Student: The target is a gamma-butyrobetaine hydroxylase-like N-terminal domain-containing protein, possibly just one domain of it: MVIAWEDGHRSSYSAERLRWACPCAECRGEAGVPGRLARVKHLDPNELRVQDVSLVGQYALQVAFESGHATGLYTFVLLRALCDCAECQARRAAK

The starting binder is this nanobody: QVQLVESGGGSVQAGGSLRLSCAASGSSLSKYIFAWFRQAPGKGREGVAVIGYIIIYADAVKGRFTISQDNAKNTLYLQMNSLKPEDTAMYYCAARDLSNRPIRLFNDAYYDYWGQGTQVTVSS

Predicted starting complex, target first:
């Protein structure tokens, strides 16, 4: 998945990157309960392929994986923070 | 409502480039999310690129295709570089009104306005 931002920056996200960064309560955990992704080392290949992308409320993307996992709501703020290009990595290191 | 007319299709050898245009009339570009779809012979119609609040590309075209818009001309473009034979398809411009409801960005059922299509043929 590639996003071109209004400022001209381009971000590329693998399905694997998005799956492991899923912000939903099941994946991240909540209220002192570890999330599912903290308790597994590997995911089936169908968890690592994107099936669909939806625009939600004009502020976020919902990503559906081929496994049926679709509960992650990725805000554009989160997506920009997840960019792993060399420029973005350098900006984070300099803060 | 918006009316869409595609142009710029044609035949090109593999590795070549084409730029498709989608002229919009009847409404401002700012009121819509736009997408390019394509349909190869015997295949379903698939999303290629979306432009709205952000720009999103399908994996099959990333790094090769660029969607853009020119508000002064009320026109959308799809710049297609490094073309491959598998890019051969009828290319469609589509639009959807901005909404707070979820929109499946690469699903043709979520787009209400369509052009007639323009053919792109890439030979090896």
């Amino acid at each position: 998945m590639v996003i071109a931002w209004e400022d001209g920056h381009r971000s590329s996200y693998s399905a694997e990157r998005l799956r492991w960064a899923c912000p939903c309560a099941e994946c991240r955990g909540e209220a002192g309960v570890p999330g599912r992704l903290a308790r597994v080392k590997h995911l089936d290949p169908n968890e690592l392929r994107v099936q669909d992308v939806s625009l939600v409320g004009q502020y976020a993307l919902q990503v559906a994986f081929e496994s049926g996992h679709a509960t992650g709501l990725y805000t554009f703020v989160l997506l920009r923070a997840l960019c792993d290009c060399a420029e973005c990595q350098a900006r984070r290191a300099a803060k | 409502q918006v009316q869409l007319v595609e142009s710029g299709g044609g035949s090109v050898q593999a590795g070549g480039s084409l730029r498709l245009s989608c002229a919009a009339s009847g409404s401002s570009l700012s009121k819509y999310i736009f997408a390019w779809f394509r349909q190869a012979p015997g295949k379903g119609r698939e999303g290629v690129a979306v432009i709205g609040y952000i720009i999103i590309y399908a994996d099959a075209v990333k790094g090769r295709f660029t969607i853009s818009q020119d508000n002064a001309k009320n026109t959308l473009y799809l710049q297609m570089n490094s073309l491959k034979p598998e890019d051969t398809a009828m290319y469609y411009c589509a639009a959807r009104d901005l909404s707070n409801r979820p929109i499946r960005l690469f699903n043709d059922a979520y787009y209400d306005y369509w052009g007639q299509g323009t053919q792109v043929t890439v030979s090896s």

Where do they meet?

Tutor: Mostly along the target's strands. Numbering each chain sequentially, the binder's CDR2 pairs backbones with target Val2 and Ala4 and rests against hydrophobic Ile3, Trp5, Leu61 and Phe76. CDR3 pairs with target Val53 and Leu55 and reaches Asp52 and Gln58. All structures and binding effects here are computed rather than measured.

Student: What does Ile103→Tyr do in the binder's CDR3?

Tutor: It comes out behind the starting design in the prediction. Ile103 makes a backbone hydrogen bond with target Leu55, and the mutant has no reliable placement. Tyrosine has the same backbone groups, so its bulk may be the difficulty.

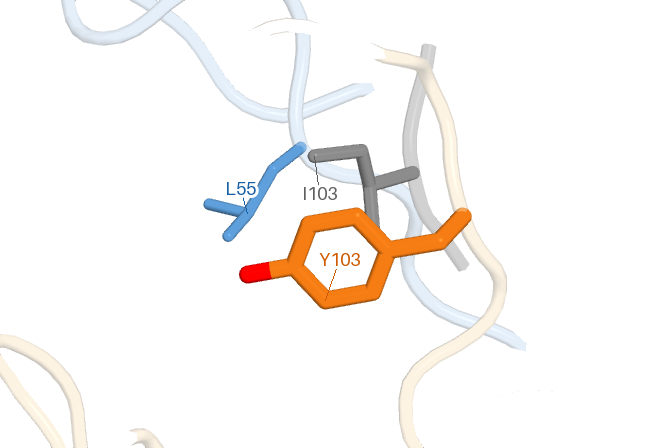
Ile103→Tyr near target Leu55, with the old side chain gray, the new one orange and target residues blue. In every panel, a dashed line is a polar contact in that particular model; the text follows the consensus of the predictions, so the two can differ.

Student: And Arg104→Phe, next door?

Tutor: That is expected to reduce affinity. Arg104 lies against target Asp52 and forms a salt bridge with it, which an uncharged ring cannot do. Where this mutant would sit is uncertain.

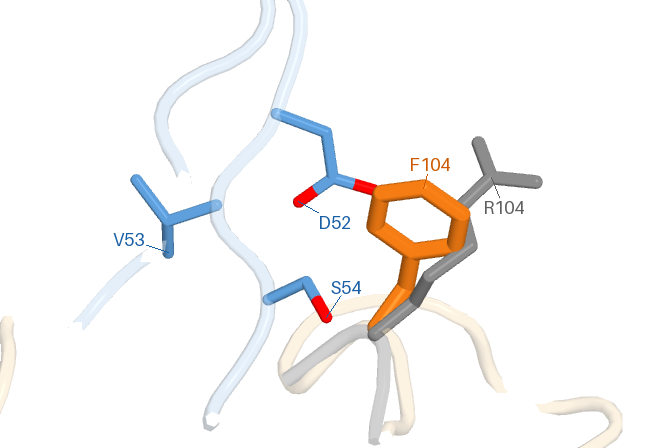
Arg104→Phe with target Asp52, Val53 and Ser54.

Student: What about Ile54→Met in CDR2?

Tutor: The prediction is about level, so Ile54 stays. Isoleucine touches target Ile3, Trp5 and Phe76, whereas methionine keeps Phe76 and trades the others for Leu55. One set of hydrophobic contacts apparently substitutes for another.

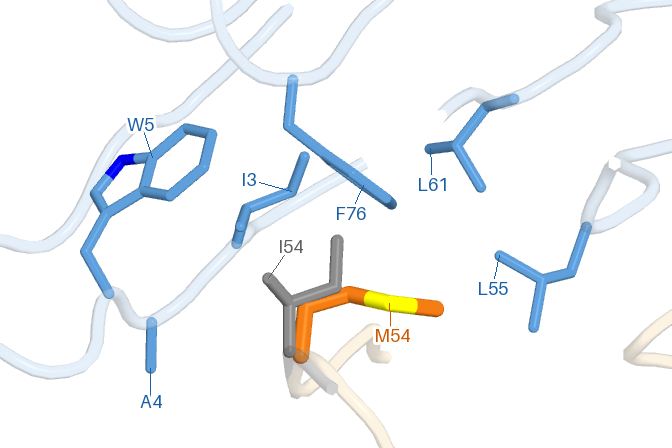
Ile54→Met among target Ile3, Ala4, Trp5, Leu55, Leu61 and Phe76.

Student: How does Ile55→Tyr fare?

Tutor: Predicted affinity is essentially unchanged, and the change is not kept. Ile55 both touches target Ala4 and hydrogen-bonds to it through the backbone. Tyrosine retains the touch without that bond, and its larger ring finds no new partner.

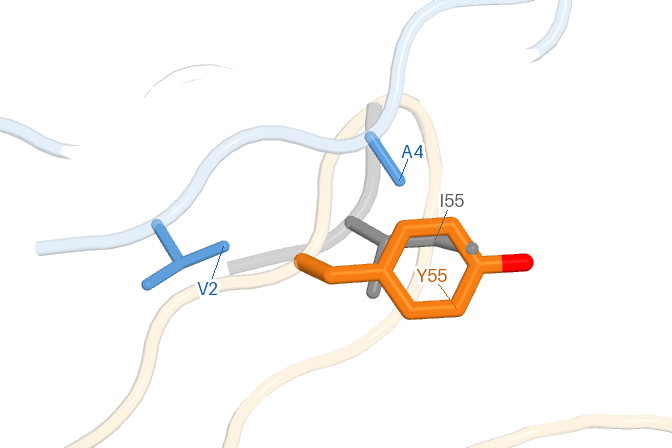
Ile55→Tyr beside target Val2 and Ala4.

Student: What happens with Arg104→Asn?

Tutor: The mutant falls behind in the prediction, with no dependable pose. Asparagine is polar but short and neutral, so polarity alone seems a poor replacement for arginine's salt bridge to target Asp52.

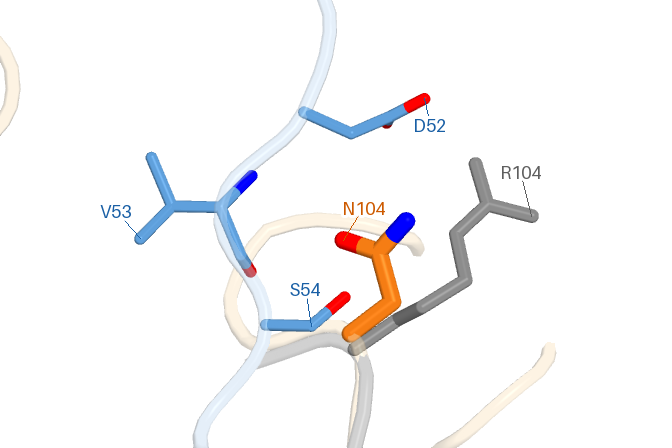
Arg104→Asn with target Asp52, Val53 and Ser54.

Student: And Pro102→Ala together with Leu105→Met?

Tutor: The pair is expected to reduce affinity. Pro102 only grazes target Leu55 and Val56, while Leu105 pairs backbones with target Val53 and lies against Ser54 and Leu55. The mutant cannot be placed with confidence. Both changes could make CDR3 more flexible, but their effects cannot be separated.

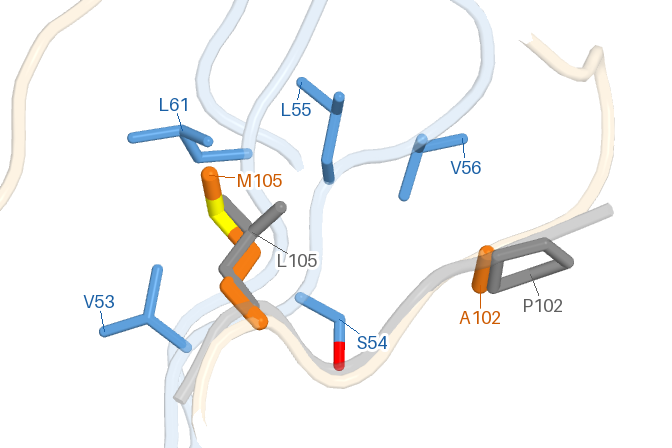
Leu105→Met and Pro102→Ala near target Val53, Ser54, Leu55, Val56 and Leu61.

Student: What about Ile54→Tyr with Ile103→Phe?

Tutor: This mutant comes out behind in the prediction, and its position is unresolved. Rings replace both the isoleucine against target Ile3, Trp5 and Phe76 and the one paired with target Leu55. Crowding at 103 would fit the earlier tyrosine result there, though either change could be responsible.

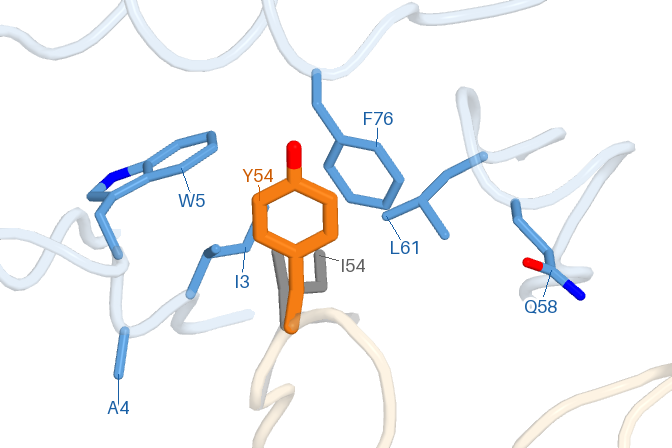
Ile54→Tyr among target Ile3, Ala4, Trp5, Gln58, Leu61 and Phe76.

Student: What does Asn100→Tyr do in CDR3?

Tutor: It makes little difference to the prediction, so Asn100 remains. Asparagine brushes the target's loop at Gly57 and Gln58, and tyrosine settles against Gly57. That closer contact evidently adds little.

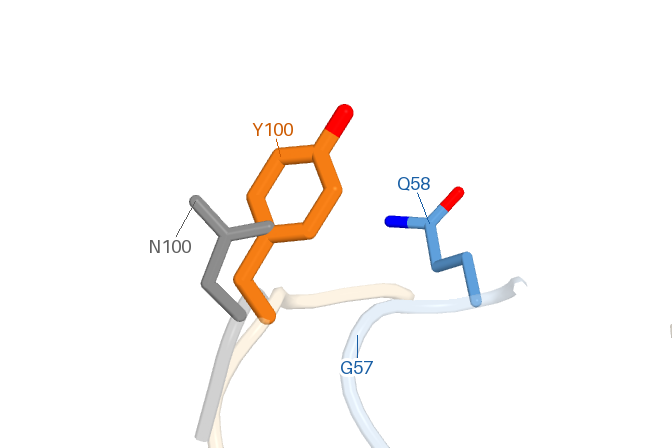
Asn100→Tyr beside target Gly57 and Gln58.

Student: And Asp59→Leu with Ser99→Ala?

Tutor: Together they are expected to reduce affinity, and no clear pose emerges. In CDR2, Asp59 hydrogen-bonds to the backbone of target Met1, which leucine's side chain cannot do. In CDR3, Ser99 bonds to target Gln58 through its own backbone, which alanine could preserve. That makes Leu59 the likelier cause, but it is not tested alone.

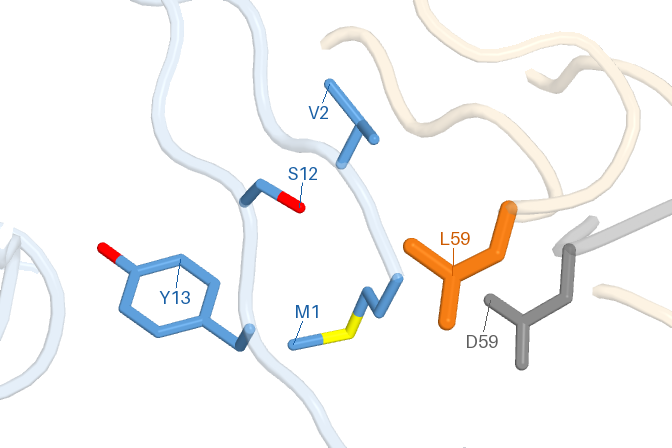
Asp59→Leu near target Met1, Val2, Ser12 and Tyr13.

Student: How about Arg104→Asp?

Tutor: The prediction puts it behind, without a trustworthy placement. The positive partner of target Asp52 becomes negative, so attraction plausibly turns to repulsion.

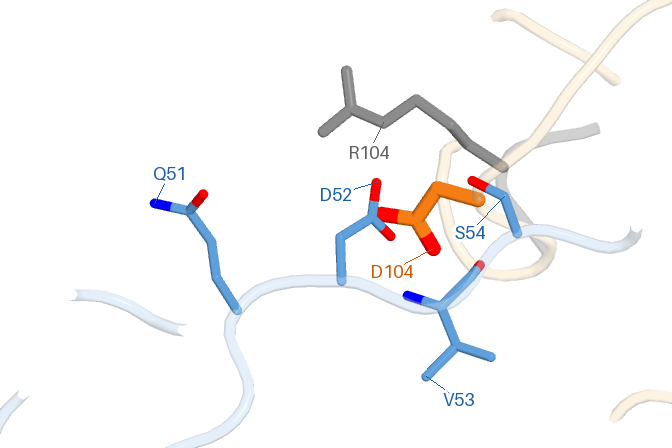
Arg104→Asp laid onto the earlier design's pose, with target Gln51, Asp52, Val53 and Ser54.

Student: And Arg104→Leu?

Tutor: Affinity is expected to drop, and the pose is in doubt. Leucine can mimic part of arginine's hydrocarbon stem but cannot pair with target Asp52. Aromatic, polar, acidic and aliphatic replacements all trail, suggesting that the long, positive side chain matters. The starting sequence remains the best design so far.

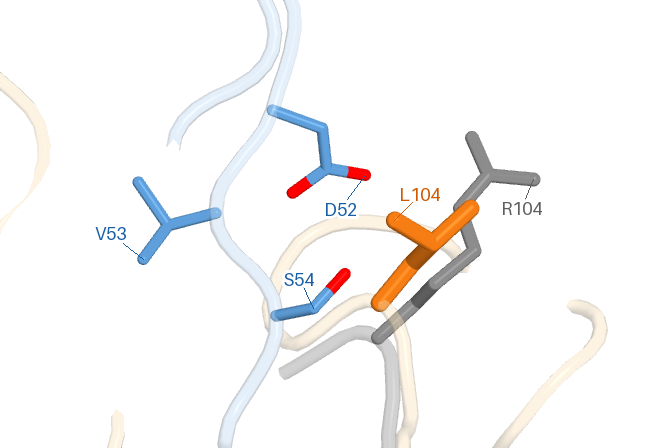
Arg104→Leu with target Asp52, Val53 and Ser54.

Student: What does Tyr53→Lys do in CDR2?

Tutor: It comes out ahead in the prediction and becomes the best design so far. Tyrosine only skims target Glu6 and Gln58, whereas lysine lies against target Phe76, presumably using its flexible hydrocarbon stem. Its charge may also suit the nearby Glu6, although this mutant shows no salt bridge there.

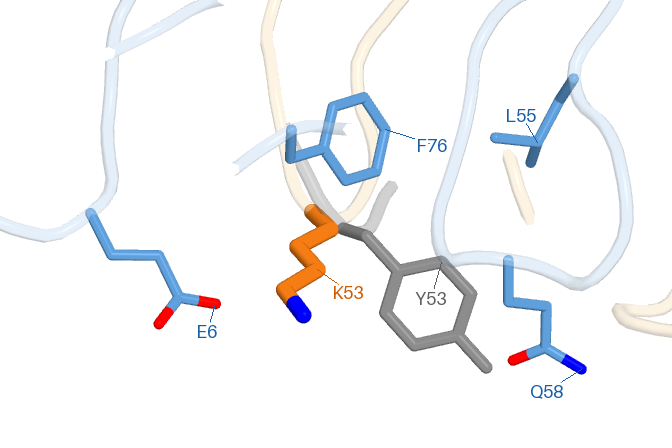
Tyr53→Lys with target Glu6, Leu55, Gln58 and Phe76.

Student: On that background, what about Leu98→Tyr with Ile103→Asp?

Tutor: They come out far behind in the prediction and are dropped. Leu98 has only slight contact with target Gln58, and Ile103 pairs backbones with target Leu55. The mutant has no convincing pose. Aspartate favors strand geometry less than isoleucine and puts charge beside a hydrophobic residue, but Tyr98 may share the blame.

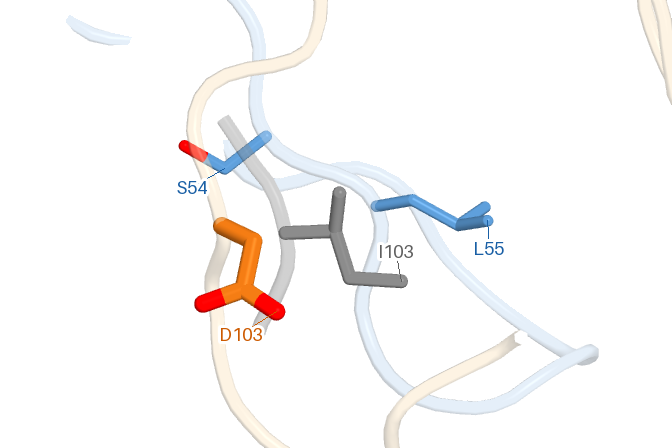
Ile103→Asp beside target Ser54 and Leu55.

Student: And Arg101→Tyr with Pro102→Tyr?

Tutor: This pair is expected to enhance affinity and joins Lys53 in the best design so far. Arg101 scarcely reaches target Leu55, and Pro102 merely grazes Leu55 and Val56. Now Tyr101 lies against target Val56 and Gly57, pairs backbones with Gly57 and hydrogen-bonds to target Tyr59. Tyr102 rests on target Ser54 and Val56 and hydrogen-bonds to Ser54 and Gln62. A ring with a hydroxyl seems suited to this mixed hydrophobic and polar surface, though the credit belongs to the pair.

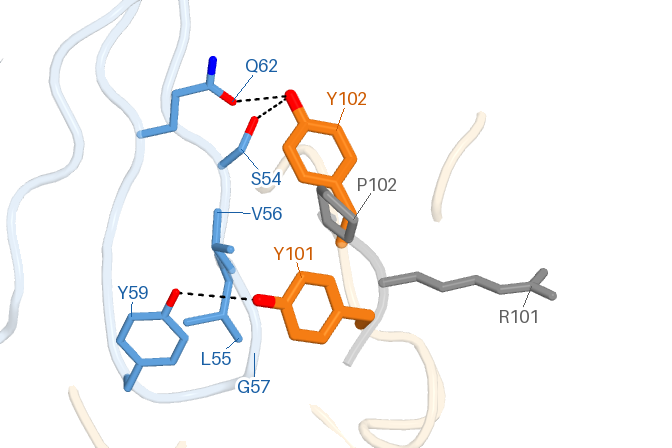
Pro102→Tyr and Arg101→Tyr with target Ser54, Leu55, Val56, Gly57, Tyr59 and Gln62.

Student: What about Gly52→Ala and Ile54→Gln in CDR2, plus Ala109→Arg and Tyr110→Lys in CDR3?

Tutor: The mutant comes out ahead in the prediction, and all four changes carry forward. Ile54 at this stage touches target Ile3, Leu61 and Phe76, while Gln54 touches Ile3, Trp5 and Phe76. The other three positions make no lasting target contact before or after. The contacts do not explain the gain, and no single change can claim it.

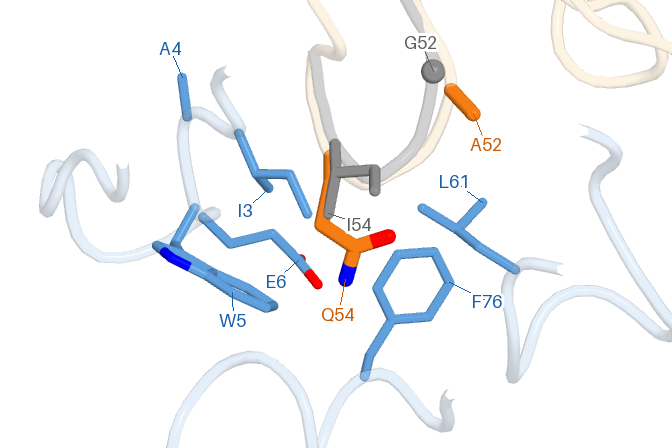
Ile54→Gln and Gly52→Ala near target Ile3, Ala4, Trp5, Glu6, Leu61 and Phe76.

Student: And Ile56→Phe with Ala58→Val in CDR2?

Tutor: They are expected to enhance affinity over the best design so far, and both are kept. Ile56 touches target Met1 and Leu61, whereas Phe56 meets Ile3, Leu61 and Phe76, perhaps filling that hydrophobic patch better. Position 58 stays out of steady contact. Elsewhere, binder Lys53 gains a salt bridge with target Glu6 and binder Ile55 gains contact with target Ala4, while binder Leu105 loses contact with target Ser54. The benefit may therefore involve a broader adjustment, and neither change is tested alone.

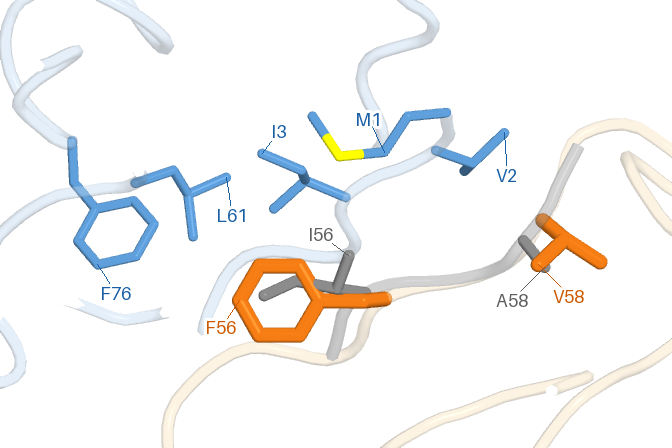
Ile56→Phe and Ala58→Val near target Met1, Val2, Ile3, Leu61 and Phe76.

Student: Which design is best overall?

Tutor: That last mutant. It comes out far ahead of the start in the prediction, although its modelled interface is only moderately confident. Its sequence is: QVQLVESGGGSVQAGGSLRLSCAASGSSLSKYIFAWFRQAPGKGREGVAVIAKQIFYVDAVKGRFTISQDNAKNTLYLQMNSLKPEDTAMYYCAARDLSNYYIRLFNDRKYDYWGQGTQVTVSS

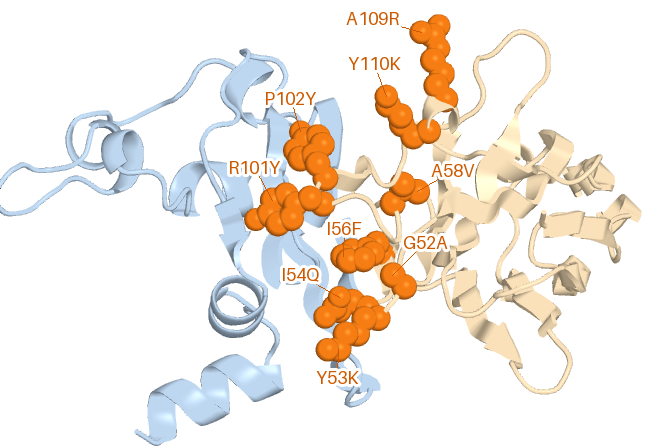
The final complex, with the target pale blue, the binder pale orange and side chains that differ from the start as orange spheres.

Student: So what does this target want from a binder?

Tutor: The predictions favor backbone pairing from both loops: binder Ile55 and Tyr57 with target Ala4 and Val2, and binder Tyr101, Ile103 and Leu105 with target Gly57, Leu55 and Val53.

For side chains, they favor long, positive residues facing the target's acids, with Arg104 at Asp52 and Lys53 at Glu6. The hydrophobic patch around target Ile3, Trp5, Leu61 and Phe76 accommodates binder Phe56 and either isoleucine, methionine or glutamine at 54. Binder tyrosines at 101 and 102 cover target Val56, although Tyr102's hydrogen bonds do not persist in the final model. Phe56, Gln54 and those tyrosines are supported only in combination with other changes.

The predictions argue against replacing Arg104 with neutral or acidic residues and against tyrosine at 103. Less certainly, they discourage phenylalanine or aspartate at 103, tyrosine at 54, and replacing Leu105 or Asp59, whose side chain holds the backbone of target Met1. Tyrosine at binder position 55 or 100 brings no predicted gain, so bulk alone is not enough.